The binder covered a surface made mostly of β-strands on a lipocalin family protein from Tenacibaculum amylolyticum. Leucines, isoleucines, valines and tyrosines gave this surface a hydrophobic character, mixed with polar side chains and the negative charges of glutamates and aspartates.

Target sequence: MMRNIKVVGIILLVQLCFSACSKNLEENEIQDQDPIIGTWHLFSEEGIELTLCEQKGTVTYGEDSIYTLNLYQLVDGECISDGEIDLGTWSNKGNGEYEIKTKVLDIESTSIQKIIFSDDFNSFTAEEENGYTYVVKRK

Starting binder, a 113-residue nanobody: DVQLVESGGGLVQPGGSLRLSCAASESSVRLRYTAWYRQGPGEQRELVAVIYSPSFTGYADSVKGRFTISRDNAKNMVYLLMSNLRPEDTAVYYCNRINGSPWGQGTQVTVSS

Structure prediction before any mutation:
């Protein structure tokens, strides 16, 4: 009888662990990817469409919260990458606001941006605190 | 390669304002990712402000809240709007591309009563 009681007790503990594990899995599914995650190419600034070379530039919002840039410039008629740079971090602050912490040339900056996604989540418009606006499109 | 040309400096009183301009010597070069530097008498050149990405502008602590870097893509110009100027802002101001370019002559800013 004692072996049967111990087996029933072990089964109940496994069931409780399974319930906790299932709850954690559901939380992970509910916390699925922020729509900003991915790579976005530049499109326009201040309502003016960028050149084709400039539109090759990208910003990447990583799942690891890394904010990465790869920007392009026209140099002697050739469209040249500045190289891919892990520039800083991003976080979602809610209500369409995103915080971006970056470092460029030993200057650190924190930017809060209001981001409005298109209906299909394949583009967004962002407004910086100073009123500067830009549009990117999902790559 | 491409030299940048600074302009808009001058003599101002403390508390005054100036707008500096940065242009490329060649129209084929776009000034999108640019930094402003300054060099005071007997000082090393120091970084003042940067515009690097659509989402990034940054400032040295000494000018934060007083200076604004901006870009006009249609005119291919980068600006430094300097407000509430102080005597310690007296320097030759230079712009440079983030990935580097030859230094221009700069533009002198003198803040004196």
């Amino acid at each position: 009888m004692m072996r049967n009681i111990k087996v029933v007790g072990i089964i109940l503990l496994v069931q409780l662990c399974f319930s906790a594990c299932s709850k954690n899995l559901e939380e992970n599914e509910i916390q699925d990817q922020d729509p900003i995650i991915g790579t976005w190419h530049l499109f326009s600034e201040e309502g003016i469409e960028l050149t084709l070379c400039e539109q090759k530039g990208t910003v990447t919002y990583g799942e690891d919260s890394i904010y990465t840039l790869n920007l392009y410039q026209l140099v002697d008629g050739e469209c040249i990458s500045d190289g891919e740079i892990d520039l800083g971090t991003w976080s979602n602050k809610g209500n369409g606001e995103y915080e971006i912490k970056t470092k460029v040339l030993d200057i650190e900056s924190t930017s809060i941006q209001k981001i409005i996604f298109s209906d299909d989540f394949n583009s967004f418009t962002a407004e910086e605190e100073n009123g500067y606006t830009y549009v990117v499109k999902r790559k | 390669d491409v030299q940048l040309v600074e302009s808009g400096g001058g003599l101002v009183q403390p508390g005054g304002s100036l707008r500096l301009s940065c242009a490329a010597s060649e129209s084929s070069v776009r000034l999108r990712y640019t930094a402003w530097y300054r060099q005071g008498p007997g000082e090393q050149r120091e970084l003042v402000a940067v515009i690097y990405s659509p989402s990034f502008t940054g400032y040295a602590d000494s000018v934060k809240g007083r200076f604004t870097i901006s870009r006009d893509n249609a005119k291919n110009m980068v600006y430094l709007l300097m407000s509430n100027l102080r005597p310690e802002d007296t320097a030759v101001y230079y712009c440079n591309r983030i990935n580097g370019s030859p230094w221009g002559q700069g533009t002198q800013v003198t803040v004196s009563s």

Residues are numbered sequentially along each chain, without an antibody numbering scheme. Nothing was measured in a laboratory: the structures and the effects on binding were all computed.

At the start, the binder's CDR1 loop formed salt bridges with target Glu45 and Glu54. CDR2 lay against target residues including Leu69, Val104 and Ile107, while CDR3 reached Gln73, Asp82 and Leu105. Each mutant was built from the best design so far and compared with it.

S28T with R97K left predicted binding essentially unchanged. Binder Lys97 kept the arginine's hydrogen bond to target Gln73, as another long hydrogen-bond donor could. Binder Ser28 had only grazed target Leu74, and threonine found no lasting partner. The starting design was retained.

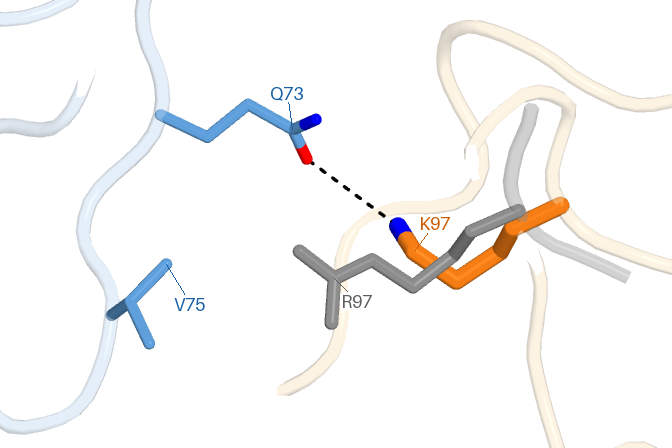
R97K beside target Gln73 and Val75, with the old side chain in gray, the new one in orange and target residues in blue. Throughout, dashed lines are the polar contacts of just the one model drawn; only those that persist from model to model count as bonds in the text.

Together, S28N, S55G and G58M reduced predicted binding. Positions 28 and 55 still touched the target only lightly, but binder Met58 pressed against target Thr102, Val104, Ile107 and Ser109. The binder shifted, and its Phe56 left that patch for target Tyr67, Ile100 and Gln113. The methionine may have crowded it out.

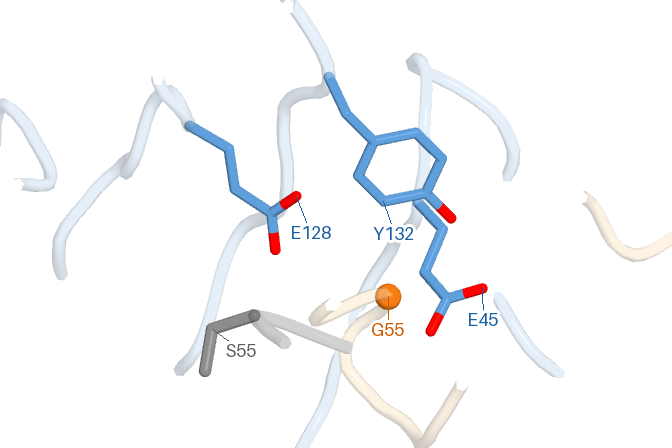
S55G near target Glu45, Glu128 and Tyr132, with the old binder overlaid on the new pose.

Combining Y33D with P54G reduced predicted binding. Binder Tyr33 had rested on target Leu71 and Gln73, and binder Pro54 on target Tyr134; their replacements made only glancing contacts. A charge beside leucine, or a looser loop without proline, could have been responsible.

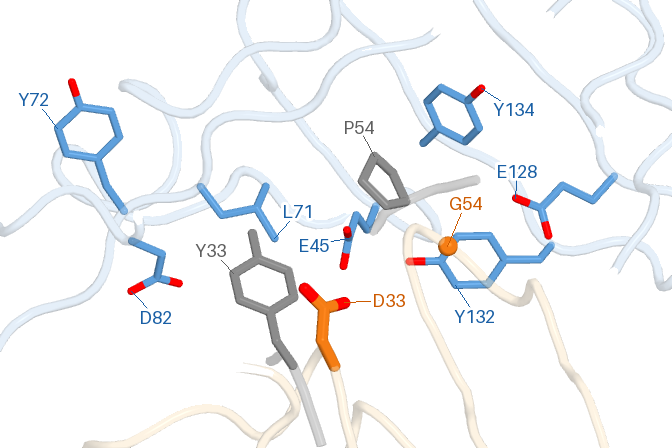
P54G and Y33D with target residues including Leu71, Tyr132 and Tyr134.

The mutant carrying R32H and T57Y had reduced predicted binding. Binder Arg32 had formed salt bridges with target Glu45 and Glu54, whereas the shorter, mostly neutral histidine lay against target Leu71. Position 57 kept its backbone hydrogen bond to target Ser109, making the lost glutamate contacts the likelier cause.

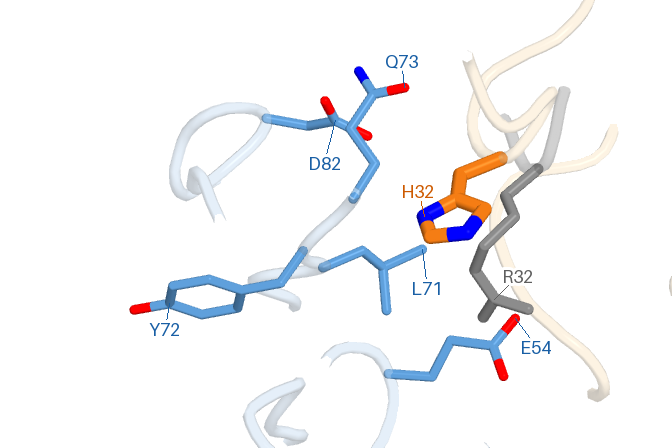
R32H near target Glu54, Leu71 and Gln73, with the old binder overlaid on the new pose.

With Y33G and V50I, predicted binding was about the same. Glycine gave up the tyrosine's packing on target Leu71 and Gln73, while binder Ile50 added target Leu105 to the valine's contacts with Val104 and Ile107. Either the aromatic ring was dispensable or the added hydrophobic contact offset its loss.

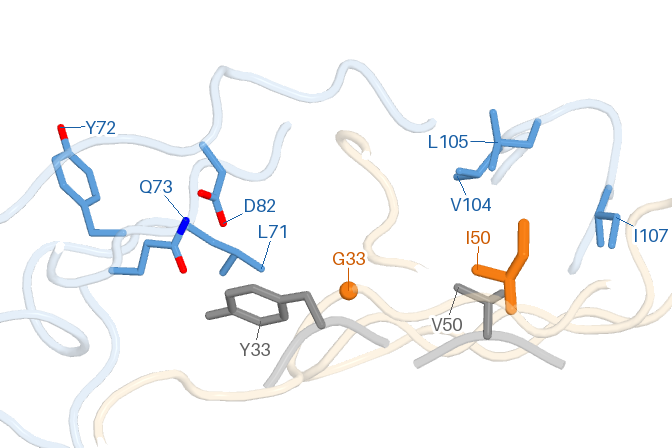
V50I and Y33G among target Leu71, Gln73, Val104, Leu105 and Ile107.

R32K, S53N and R97T together made no appreciable difference to predicted binding. Binder Lys32 preserved the salt bridges to target Glu45 and Glu54, and binder Asn53 settled against target Tyr132. Threonine at 97 lost the hydrogen bond to target Gln73, suggesting that this bond was minor or compensated for.

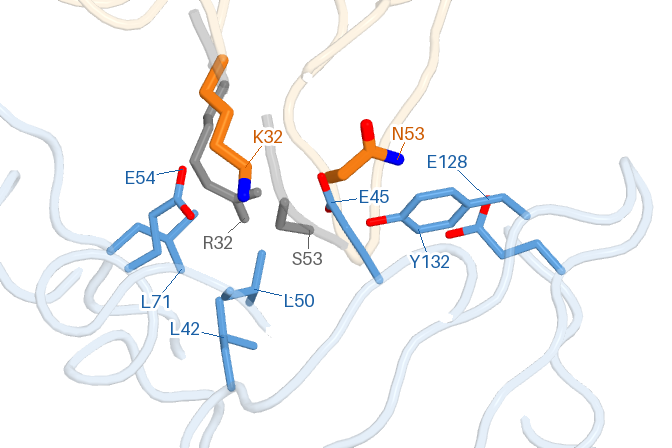
R32K and S53N near target Glu45, Glu54 and Tyr132.

After R32Q and N99K, predicted binding was effectively unchanged. Binder Gln32 could form no salt bridges, but it hydrogen-bonded to target Glu45 and lay against Glu54, so reaching these glutamates may have mattered more than charge. Binder Lys99 replaced the asparagine's hydrogen bond to target Asp82 with packing and a bond to that residue's backbone.

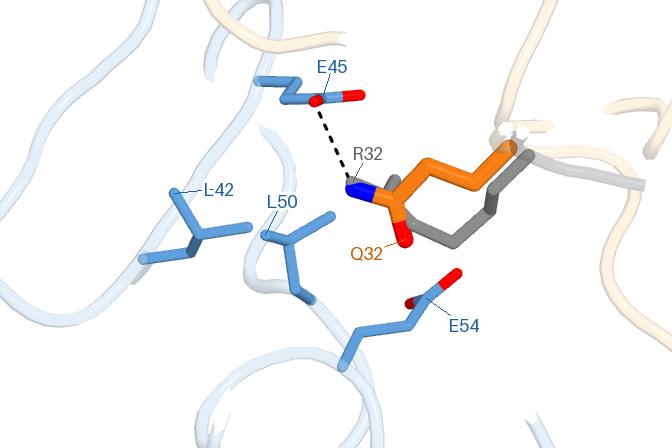
R32Q with target Leu42, Glu45, Leu50 and Glu54.

When Y59K, R97N and I98L were introduced, predicted binding was reduced. Binder Asn97 lost the arginine's hydrogen bond to target Gln73, and binder Leu98 lost the isoleucine's contact with target Leu105. The bond from binder Asn99 to target Asp82 also disappeared. Position 59 only skimmed the target before and after, so the loosened CDR3 was the more plausible cause.

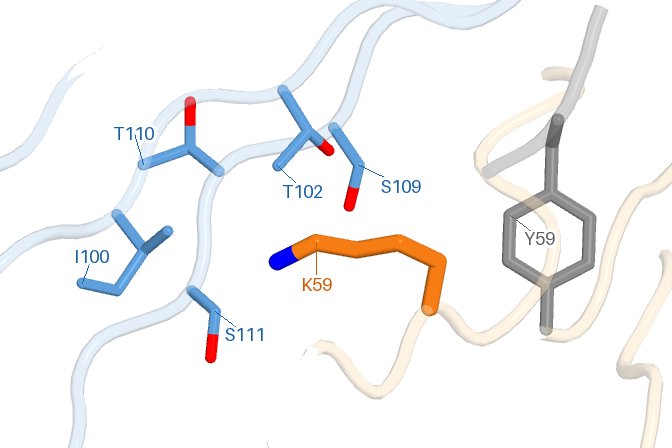
Y59K near target Ser109, Thr110 and Ser111, with the old binder overlaid on the new pose.

Pairing V50A with Y52D left predicted binding much as it was. Both smaller side chains kept target Val104 but gave up their other hydrophobic partners, and binder Asp52 sat near the like charge of target Asp86. Binder Phe56 gained target Tyr67 and Ile100, but the contacts did not clearly explain why the losses were tolerated.

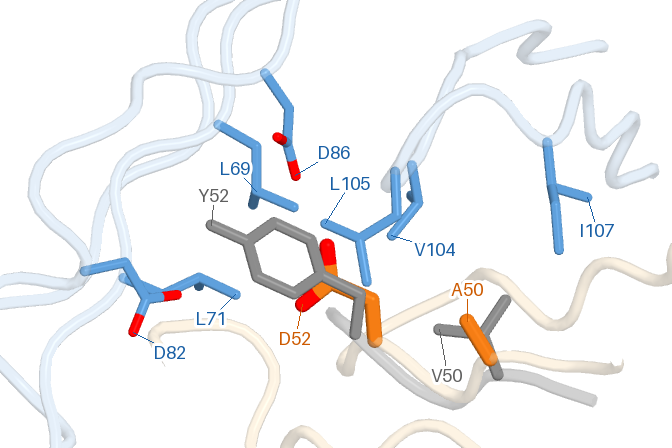
Y52D and V50A near target Leu69, Asp86, Val104 and Ile107.

Y33A with S55G improved predicted binding, and this mutant became the best design so far. Binder Ala33 only brushed target Leu71, where tyrosine had packed, and binder Gly55 made faint contacts, as serine had. Binder Phe56 exchanged target Val104 and Ser109 for Tyr67 and Ile100. Glycine's flexibility may have helped seat the ring in this hydrophobic spot, although similar moves had occurred without benefit, and neither change was tested alone.

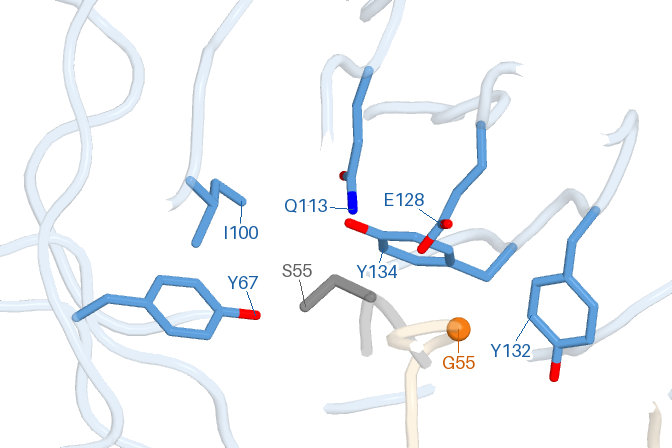
S55G with target Tyr67, Ile100, Glu128 and Tyr132.

Adding S28D, V29L and N99K improved predicted binding further, and all three were carried forward in the best design so far. Binder Leu29 rested on target Gln73, which the shorter valine had hardly reached. Binder Lys99 lay against target Asp82 and Gly83, bringing a positive charge to an acidic spot, while binder Asp28 merely grazed target Leu74. N99K had brought no net gain alongside R32Q, so the credit could not be given to lysine alone.

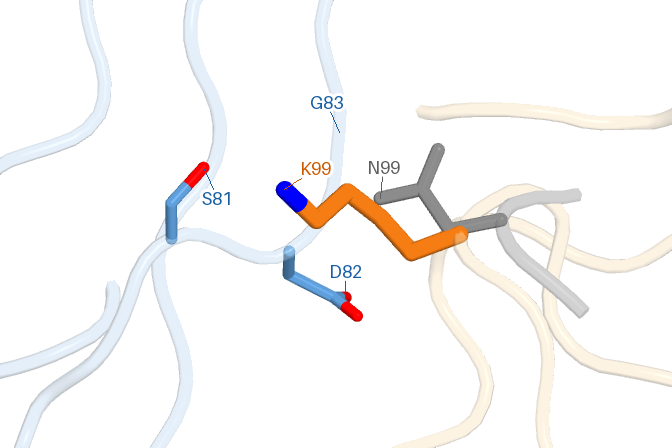
N99K beside target Ser81, Asp82 and Gly83.

D28S with Y52P greatly reduced predicted binding. By now binder Tyr52 lay against target Leu69, Ile85, Thr102 and Val104 and hydrogen-bonded to Thr102. Proline kept only faint contacts there, and its constrained backbone may have distorted CDR2. Position 28 remained peripheral, but nearby binder Leu29 lost target Gln73, and binder Arg32 lost its salt bridge to target Glu45.

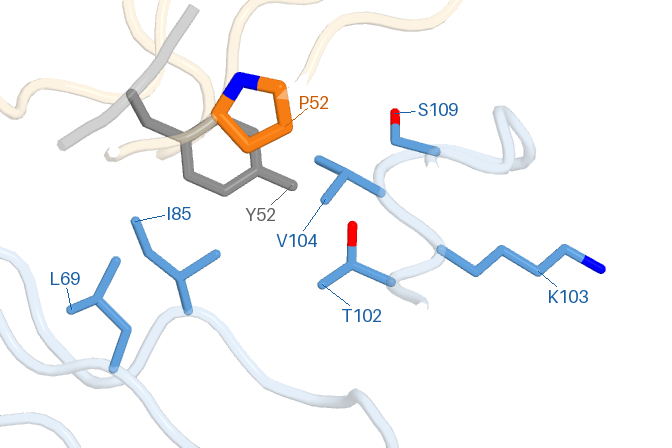
Y52P among target Leu69, Ile85, Thr102 and Val104.

For Y52F with F56L, predicted binding was reduced. Lacking the hydroxyl, binder Phe52 could not hydrogen-bond to target Thr102, and it traded target Leu69 and Ile85 for Leu87. Binder Leu56 kept target Tyr67 and Ile100 and gained a backbone bond to Glu128, but no longer reached Thr102 or Ser111. Staying hydrophobic was apparently not enough at one or both positions.

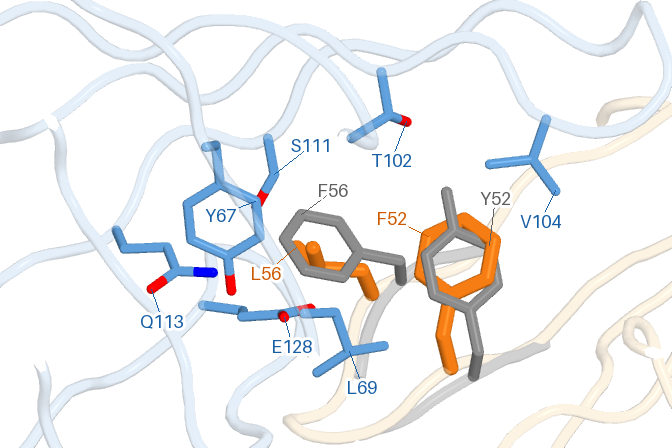
F56L and Y52F with target Tyr67, Leu69, Thr102 and Ser111.

S53D and R97H gave a mutant with reduced predicted binding. Binder Ser53 had hydrogen-bonded to target Glu45; aspartate put a negative charge next to that glutamate and against target Leu42 and Leu71. Binder Arg97 had formed a salt bridge with target Asp82, which histidine replaced with a hydrogen bond and packing. Both changes probably suited this acidic surface less well.

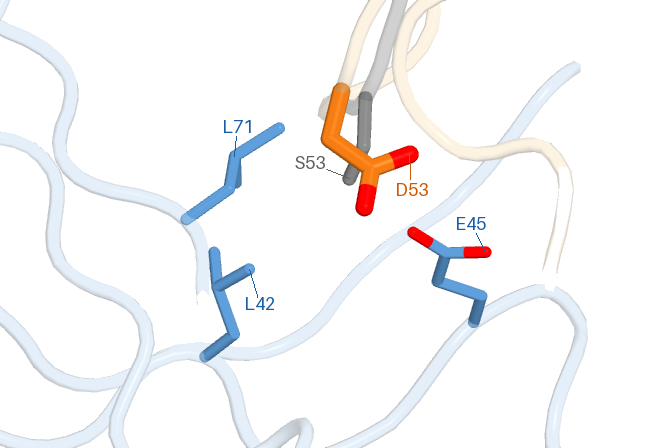
S53D beside target Leu42, Glu45 and Leu71.

The combination of Y52T, S53F and K99S reduced predicted binding. Binder Thr52 kept only target Val104 from the tyrosine's partners. Binder Phe53 found target Leu42, Leu69 and Tyr134 but gave up the serine's bond to Glu45, and binder Ser99 touched target Asp82 without offering a complementary charge. The new hydrophobic contacts seemingly could not repay these losses.

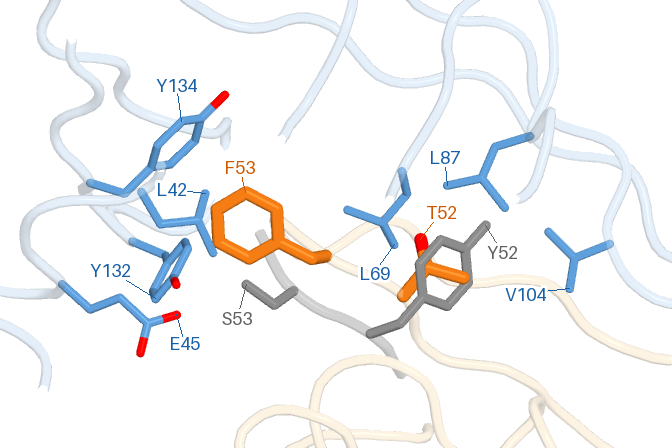
S53F and Y52T with target Leu42, Glu45, Leu69, Val104 and Tyr134.

With A33L, I98Y and K99H, predicted binding was sharply reduced. Binder Leu33 sat on target Leu71 more fully than alanine had, binder Tyr98 added target Ile85 to Val104 and Leu105, and binder His99 stayed on target Asp82 but lost Gly83. Elsewhere, binder Arg30, Tyr52 and Pro54 lost their respective contacts with target Gln73, Ile85 and Leu69. The extra bulk may have displaced these residues, and removing the lysine's charge may have added to the cost.

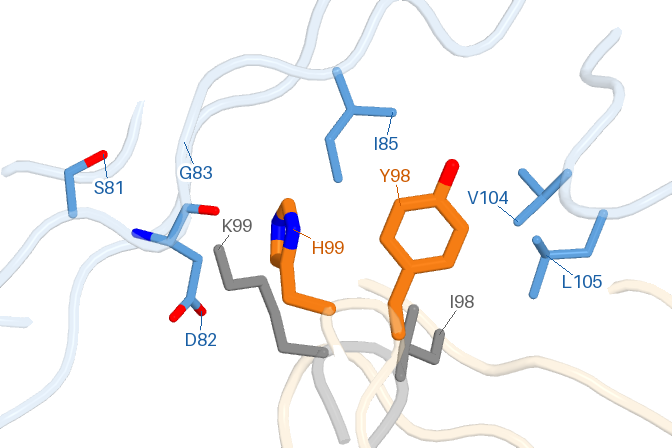
K99H and I98Y near target Asp82, Ile85, Val104 and Leu105.

F56Y with R97F reduced predicted binding by a wide margin. Binder Tyr56 stayed on target Tyr67, Ile100 and Ser111, losing Thr102 but gaining Glu128 and a hydrogen bond to Gln113. Binder Phe97 lost the salt bridge to target Asp82 and found no stable partner. That loss was the more obvious explanation, though the added hydroxyl at 56 could also have disturbed the fit.

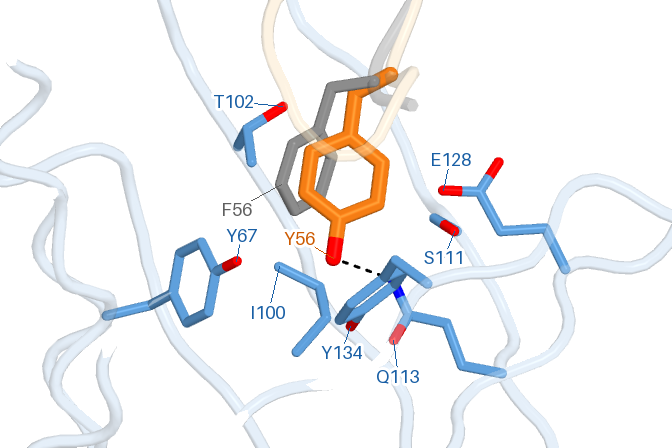
F56Y among target Tyr67, Ile100, Ser111 and Gln113.

After L29V, G58V and I98V, predicted binding was greatly reduced. The shorter valines at binder positions 29 and 98 lost their hold on target Gln73 and on Val104 and Leu105, respectively. Binder Val58 pressed on target Thr102, where glycine had only skimmed the neighbouring strand, and the binder shifted. Methionine at 58 had also come with a shift, hinting that there was little room for a side chain.

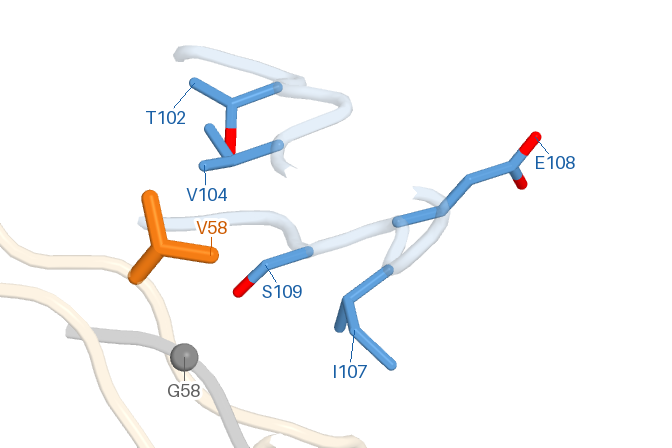
G58V near target Thr102, Val104, Ile107 and Ser109.

The best design overall carried S28D, V29L, Y33A, S55G and N99K. Its predicted binding was greatly improved over the start, and its interface was modelled with confidence.

Final binder: DVQLVESGGGLVQPGGSLRLSCAASESDLRLRATAWYRQGPGEQRELVAVIYSPGFTGYADSVKGRFTISRDNAKNMVYLLMSNLRPEDTAVYYCNRIKGSPWGQGTQVTVSS

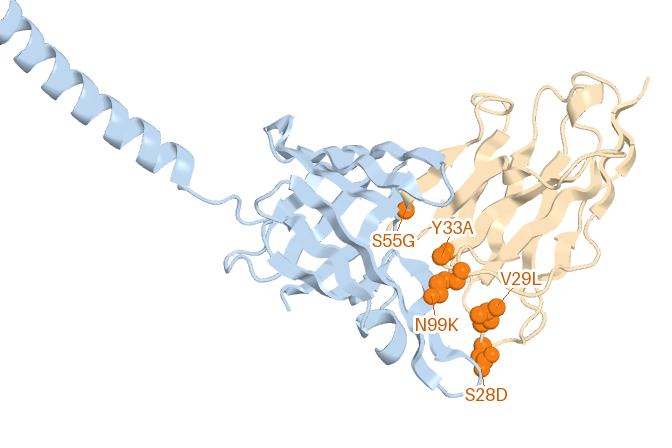
The whole final complex, with the target in pale blue, the binder in pale orange and the side chains that differ from the start as orange spheres.

Against this target, the predictions favored a close-fitting hydrophobic core bordered by partners for the acidic residues. In that core, binder Tyr52 packed among target Leu69, Ile85 and Val104 and bonded to Thr102, binder Pro54 met target Leu69 and Tyr134, and binder Phe56 sat on target Tyr67 and Ile100. The aliphatic binder residues Leu47, Val50 and Ile98 covered target Val104, Leu105 and Ile107. Around them, the predictions favored binder Leu29 on target Gln73, binder Arg97 and Lys99 at target Asp82, and a long hydrogen-bond donor at binder position 32 facing target Glu45 and Glu54, supported by binder Arg30, Ser53 and Arg71. Small residues suited binder positions 33, 55 and 58.

The predictions argued against a negative charge beside target Glu45, a side chain at binder position 58, replacing binder Ile98, and replacing binder Tyr52 or Arg97 once they had bonded to target Thr102 and Asp82. Because every mutant combined changes, these preferences remain inferences about the individual positions.